Client: How does an antibody grip a largely helical surface where nonpolar side chains lie among arginines and acidic groups? It has to cover the greasy parts without stranding the charges. My target is a phage tail assembly chaperone from Alcaligenaceae, possibly just one domain of it.

Target sequence: MSKAIFKLQPSPTFTVPVEIPRHGEEPAKIKVTFKHKSRAELAEFTERAGQSNAEQDVALMREMIAGWEGPDMEFCDEAIQLLIQNYQGAVPALVQAYVAELMQARRKN

Starting antibody Fv: VH: QITLKESGPTLVKPTQTLTLTCTFSGFSPNKRFMVISWIRQPPGKALEWLASIYIFGKKENNPSLKSRLTVTKDTSKNQVVLTMTNMDPVDTATYYCARNPGFNIDKLRLDIWGQGTLVTVSS VL: DIQMTQSPSSLSTSVGDRVTITCRASQDIDDFLAWYQQKPGKAPKLLIYAASTLESGVASRFSGSGSGTDFTFTISSLQPEDVATYFCQQLFIYPLTFGQGTKLEIK

Consultant: Every verdict on binding here comes from a prediction, and the structures too are computed rather than measured. H: and L: mark the binder's heavy and light chains, while target residues have no prefix. Numbering runs sequentially along each chain, not by an antibody scheme. Each round is compared with the current lead, initially your starting design.

Client: Round 1 is H:I105L/L:F92L. H:Ile105, in CDR-H3, touches Arg39, Leu42 and Ala43, and its backbone hydrogen-bonds to Thr46. L:Phe92, in CDR-L3, rests on Met103 and Arg107. What happens?

Consultant: The calculation has no real preference, so the lead stays. H:Leu105 meets Leu42, Val99 and Met103, while L:Leu92 only grazes Met103. The new nonpolar packing may offset what is lost.

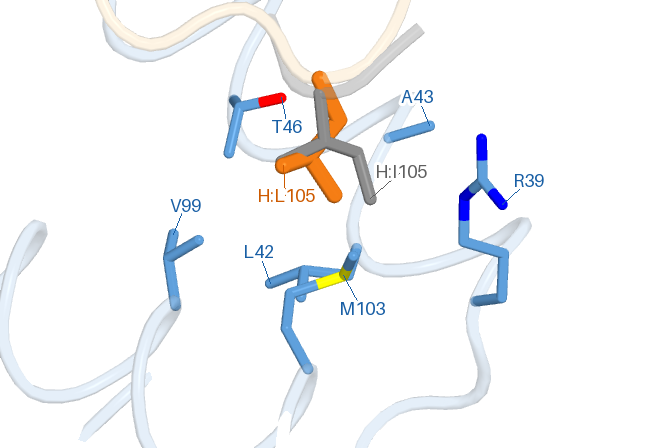
H:I105L is shown near Leu42, Val99 and Met103, with the old side chain gray, the new one orange and target residues blue. Throughout, dashed lines are the polar contacts of just the one model drawn; only those that persist from model to model count as bonds in the text.

Client: Round 2 is H:F56N, in CDR-H2, where the ring lies against Gln88 and Pro92.

Consultant: That is disfavored by the calculation. Asparagine only brushes Pro21 and Gly89, and H:Arg32 also loses Pro92. A small amide probably cannot cover proline's nonpolar ring as phenylalanine does.

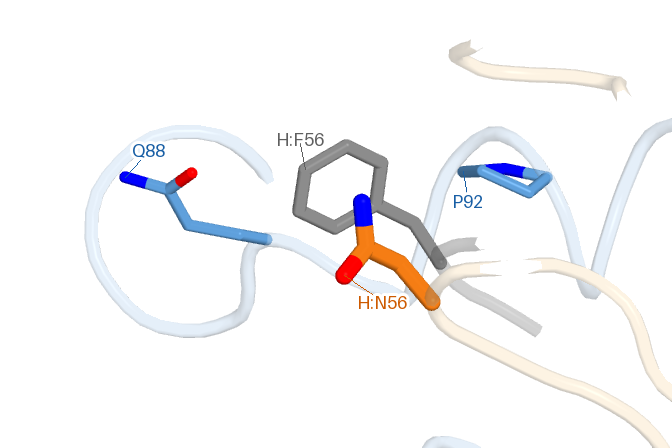
H:F56N is shown with Gln88 and Pro92.

Client: And round 3, H:R32Y? This CDR-H1 arginine makes a salt bridge with Asp57, hydrogen-bonds to Ser52 and touches Pro92.

Consultant: The calculation disfavors it. Tyrosine packs against Ala49, Val91, Pro92 and Val95, with a hydrogen bond to Asp57 and a backbone one to Gln96, but H:Phe103 loses Val95 and Val99. The added packing apparently cannot repay the lost charge pair and disturbed neighbors.

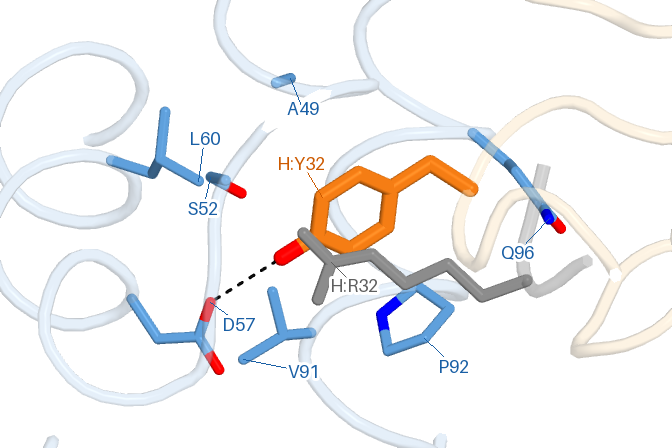
H:R32Y appears near Ser52, Asp57 and Pro92, with the old binder laid onto the new pose.

Client: Round 4 is H:D106L/L:I93Y. H:Asp106 pairs with Arg39, and L:Ile93 leans on Arg107.

Consultant: It comes out about level, and neither mutation is kept. Leucine trades the salt bridge for contact with Ala43, and tyrosine stays on Arg107. That bridge seems dispensable, perhaps because light-chain aspartates also engage Arg39.

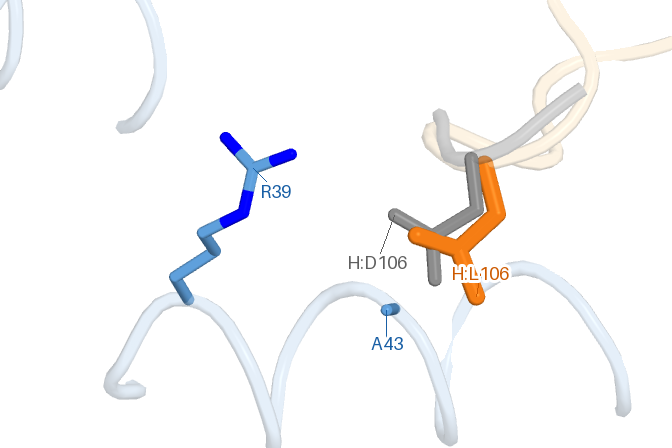
H:D106L is shown with Arg39 and Ala43.

Client: Round 5 is H:N104S/H:D106N, both in CDR-H3. H:Asn104 touches and hydrogen-bonds to Glu47, while H:Asp106 has its bridge to Arg39.

Consultant: The pair is favored by the calculation and becomes the current lead. Serine keeps both interactions with Glu47, and H:Asn106 hydrogen-bonds to Arg39. A neutral amide may cost less to remove from water than a carboxylate, but this round cannot separate the two mutations.

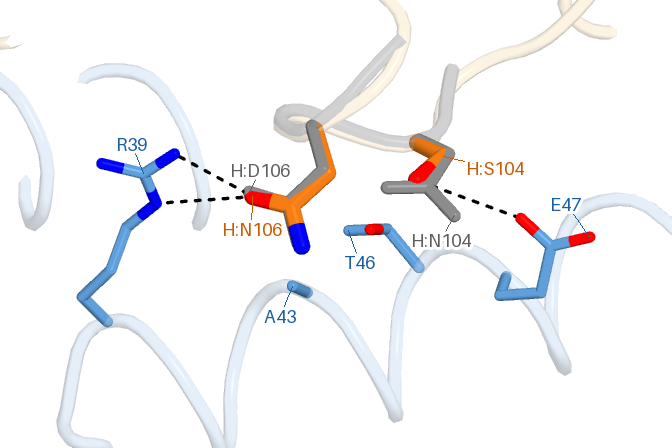
H:N104S/H:D106N is shown with Arg39, Ala43, Thr46 and Glu47.

Client: What about round 6, H:F103I/L:D31N? In this lead, H:Phe103 touches Val95, Gln96 and Val99, with a backbone hydrogen bond to Thr46. L:Asp31, in CDR-L1, forms a salt bridge with Arg39.

Consultant: The calculation favors it, and both mutations carry forward. Isoleucine sits against Thr46, Ala49 and Val99, and L:Asn31 hydrogen-bonds to Arg39. The branched side chain may fit better between the helices, or less crowding of negative charge around Arg39 may help.

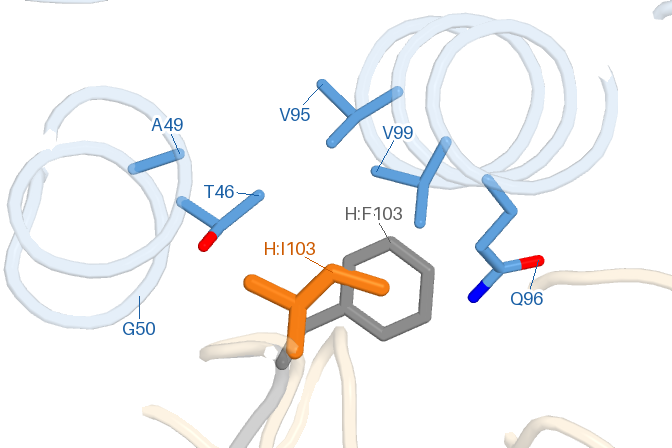
H:F103I is shown among Thr46, Ala49, Val95 and Val99.

Client: Round 7 is H:R32L, replacing the arginine that holds Ser52 and Asp57.

Consultant: It is disfavored. Leucine touches Pro92 but can make neither polar interaction. Together with the tyrosine result, this suggests that arginine's charge and reach matter here.

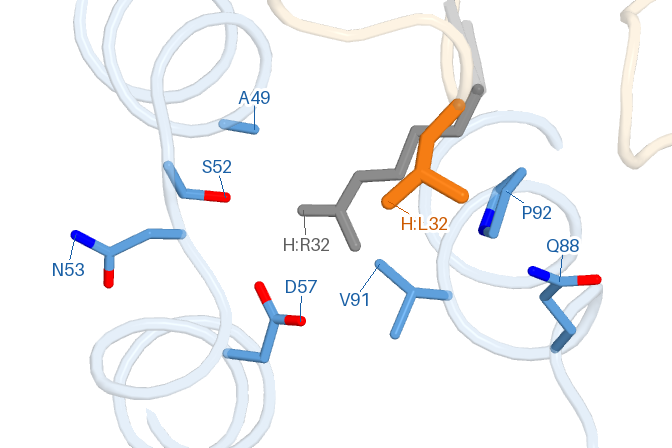
H:R32L is shown with Ser52, Asp57 and Pro92.

Client: Round 8 is H:I103F/H:N106L. The isoleucine contacts Thr46, Ala49 and Val99, and the asparagine hydrogen-bonds to Arg39.

Consultant: This combination is disfavored by the calculation. Phenylalanine returns to Val95, Gln96 and Val99, and leucine meets Ala43 instead of Arg39. Since that leucine is tolerated in round 4, I suspect the ring, though the backgrounds differ and neither mutation is isolated.

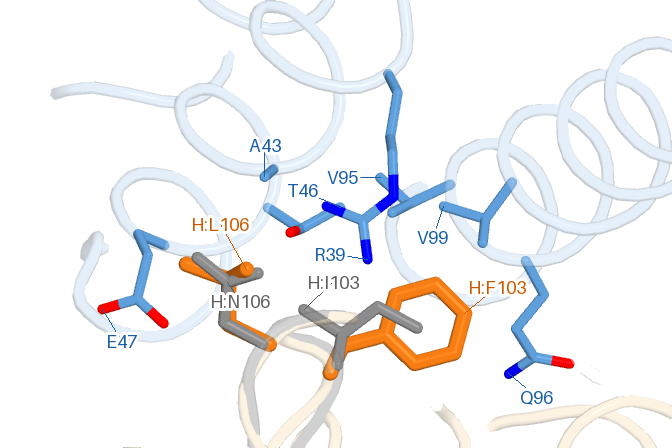
H:I103F/H:N106L is shown with Arg39, Ala43, Val95 and Val99.

Client: Round 9 is H:R32I/H:F33L. The arginine engages Ser52 and Asp57, and the neighboring ring covers Gly50, Pro92 and Val95.

Consultant: The calculation strongly disfavors it. Isoleucine scarcely reaches Gly50, leucine shifts to Gln96, and H:Asn30, H:Phe56 and H:Ile103 all shed contacts. Removing a polar anchor along with the adjacent packing probably unsettles several loops.

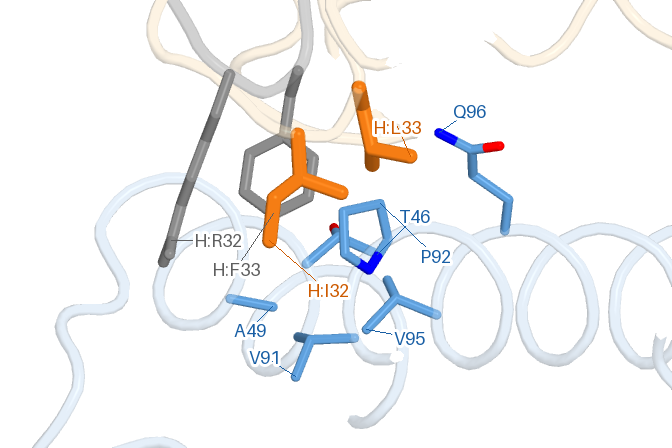
H:R32I/H:F33L appears near Pro92, Val95 and Gln96, with the old binder laid onto the new pose.

Client: How does round 10, H:F33P/L:T53N, fare? H:Phe33 covers that same patch, while L:Thr53, in CDR-L2, has no consistent target contact.

Consultant: It is heavily disfavored. The prediction cannot place the binder reliably, so there are no new contacts to interpret. Proline removes the aromatic ring and restricts the backbone, making it the likelier culprit, but that is only an inference.

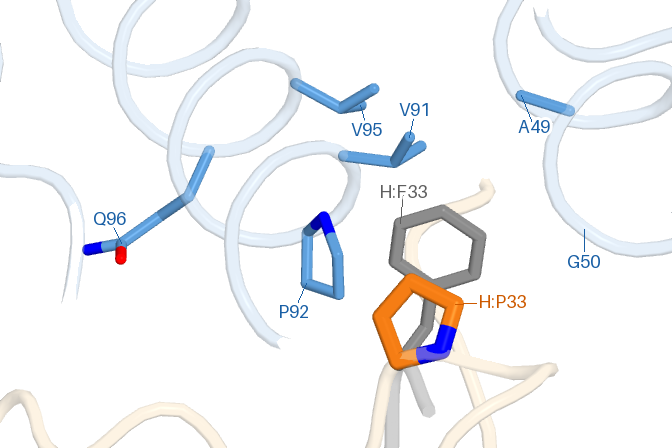
H:F33P is shown with Gly50, Pro92 and Val95.

Client: Round 11 is the reversion H:S104N. The serine touches Glu47 and hydrogen-bonds to it.

Consultant: The calculation is essentially indifferent, so serine stays. Asparagine lies against Thr46 and Glu47 without that bond, H:Asn106 loses its bond to Arg39, and H:Lys107 loses its bridge to Glu47. These losses don't explain the tie, which hints that serine is not the main contributor in round 5.

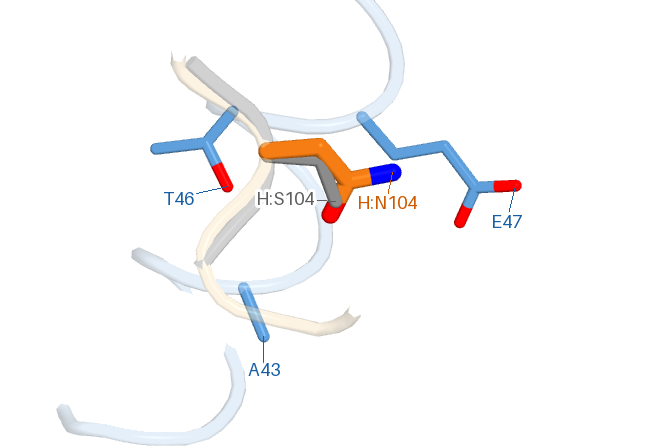
H:S104N is shown with Ala43, Thr46 and Glu47.

Client: Round 12 is H:I105N/L:D30T. H:Ile105 now nestles against Leu42, Ala43 and Met103, with its backbone bonded to Thr46. L:Asp30 bridges Arg39 and Arg106.

Consultant: That is disfavored by a wide margin. Asparagine only skims Ala43, Thr46 and Met103, threonine hardly meets Arg39, and H:Ile103 loses its packing. An amide in a greasy patch and the missing salt bridges could each be costly.

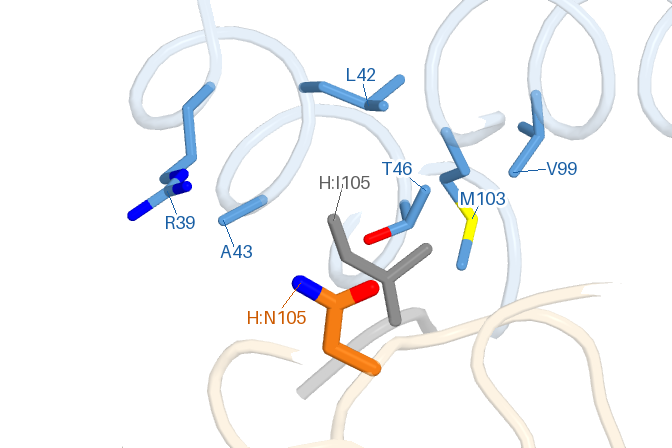
H:I105N is shown among Leu42, Ala43, Thr46 and Met103.

Client: Round 13 is H:R32Y/H:I103Q, changing the partner of Ser52 and Asp57 along with the isoleucine on Thr46, Ala49 and Val99.

Consultant: The calculation sharply disfavors this pair. Tyrosine sits much as in round 3, also reaching Leu60. Glutamine makes only glancing contact with Thr46 and Glu47, and H:Ser104 loses its hydrogen bond. Lost nonpolar packing at H:103 plausibly adds to the cost of replacing arginine.

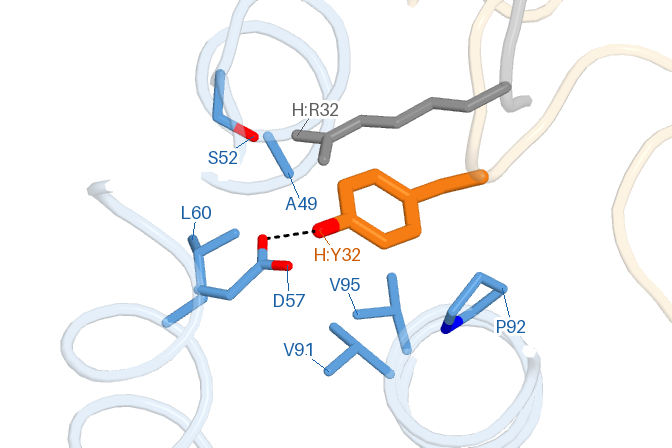
H:R32Y appears near Asp57, Leu60 and Val91, with the old binder laid onto the new pose.

Client: And H:I103V in round 14, shortening that same isoleucine on Thr46, Ala49 and Val99?

Consultant: It is neither favored nor disfavored, and isoleucine remains. Valine keeps only Thr46, while H:Arg32 picks up Val91. Being compact and nonpolar may matter more here than any particular contact.

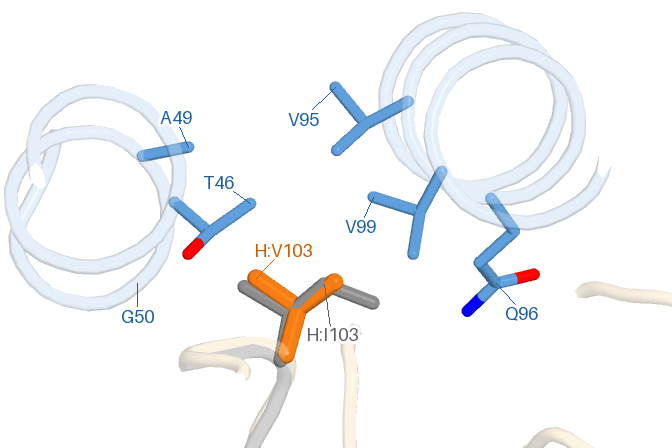
H:I103V is shown with Thr46, Ala49 and Val99.

Client: Round 15 is H:I55M, at a CDR-H2 position with no lasting contact to the target.

Consultant: It is favored by the calculation and joins the current lead. Methionine makes no persistent contact either. However, H:Arg32 gains Asn53, H:Phe56 exchanges Gln88 for Ala93 and Gln96, and H:Asn30 and H:Phe33 let go of Gly50. The benefit looks indirect, perhaps through repositioned loops.

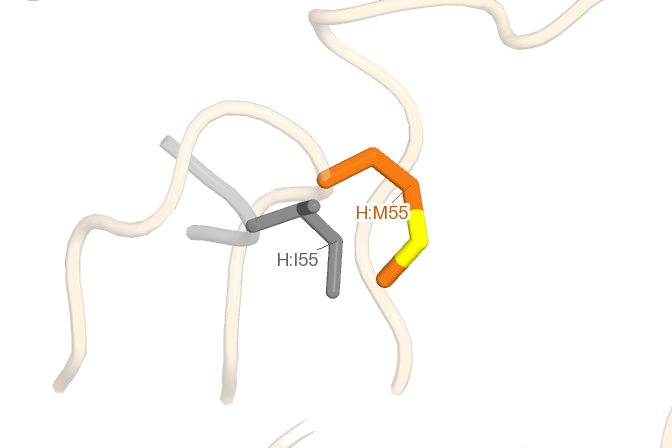
H:I55M is shown with no target residue close enough to draw.

Client: Round 16 is L:D28W/L:F92D. In this lead, L:Asp28 forms a salt bridge with Arg107, and L:Phe92 lies across Met103, Gln104 and Arg107.

Consultant: The calculation disfavors the exchange. Tryptophan makes a backbone hydrogen bond to Arg107, and L:Asp92 takes over the salt bridge, but the ring's packing disappears and L:Ile93 loses Gln104. Relocating a charge pair probably does not make up for uncovering that surface.

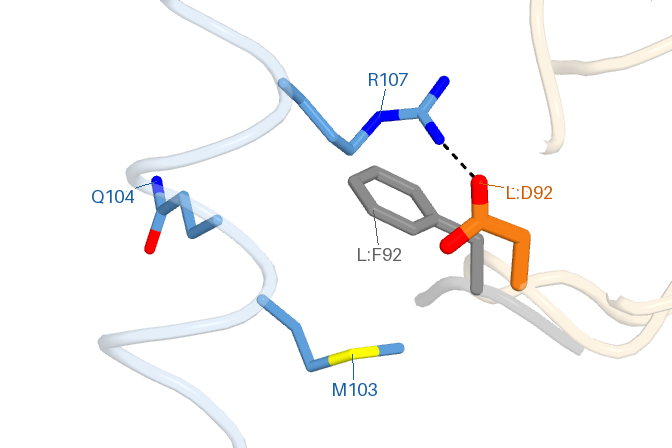
L:F92D is shown with Met103, Gln104 and Arg107.

Client: Round 17 is H:E60Y/L:F92L. H:Glu60, in CDR-H2, has no regular target partner, and L:Phe92 again covers Met103, Gln104 and Arg107.

Consultant: The result is roughly even, so the lead is unchanged. Tyrosine hydrogen-bonds to Gln96, and leucine retains Met103 and Gln104. As in round 1, leucine seems tolerable at L:92, although its companion mutation could mask a loss.

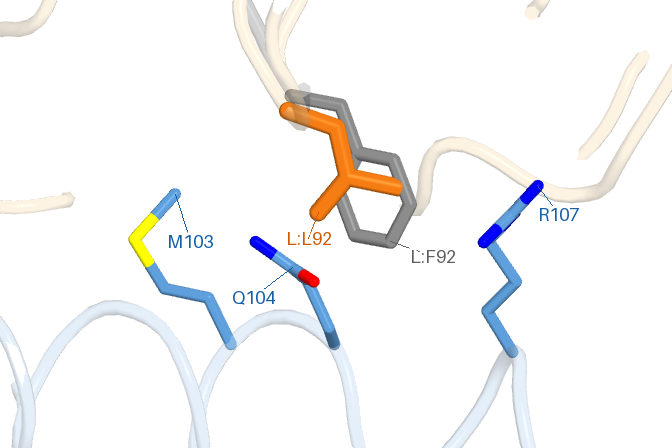
L:F92L is shown with Met103, Gln104 and Arg107.

Client: Which design is best overall?

Consultant: The lead from round 15, carrying H:I55M/H:F103I/H:N104S/H:D106N/L:D31N. The calculation strongly favors it over the start, and its interface is confidently predicted.

Its sequence is: VH: QITLKESGPTLVKPTQTLTLTCTFSGFSPNKRFMVISWIRQPPGKALEWLASIYMFGKKENNPSLKSRLTVTKDTSKNQVVLTMTNMDPVDTATYYCARNPGISINKLRLDIWGQGTLVTVSS VL: DIQMTQSPSSLSTSVGDRVTITCRASQDIDNFLAWYQQKPGKAPKLLIYAASTLESGVASRFSGSGSGTDFTFTISSLQPEDVATYFCQQLFIYPLTFGQGTKLEIK

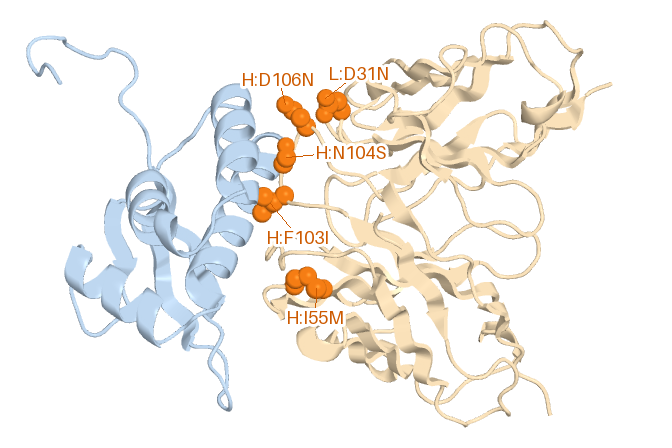
The whole final complex is shown with the target pale blue, the binder pale orange and side chains that differ from the start as orange spheres.

Client: So what does this target want from a binder?

Consultant: The predictions favor nonpolar cover for its helices, bordered by well-placed polar partners. That means aromatic rings at H:33 and H:56 around Pro92, a compact branched residue at H:103, isoleucine or leucine at H:105 against Leu42, and phenylalanine or leucine at L:92 by Met103. Methionine is preferred to isoleucine at H:55, away from direct contact.

Among the charges, the clearest predicted preference is arginine at H:32, facing Asp57 and Ser52. The best model also keeps L:Asp30 on Arg39 and Arg106, L:Asp28 on Arg107, and H:Lys107 and a small polar residue at H:104 on Glu47. Arg39 does not seem to need a cluster of acids: the favored designs have asparagine at H:106 and L:31, though each arrives with another mutation.

The predictions argue against trading H:Arg32 for hydrophobic bulk and, mostly from paired mutations, against proline at H:33 or polar side chains at the packing positions. Extra contacts alone do not ensure better predicted binding.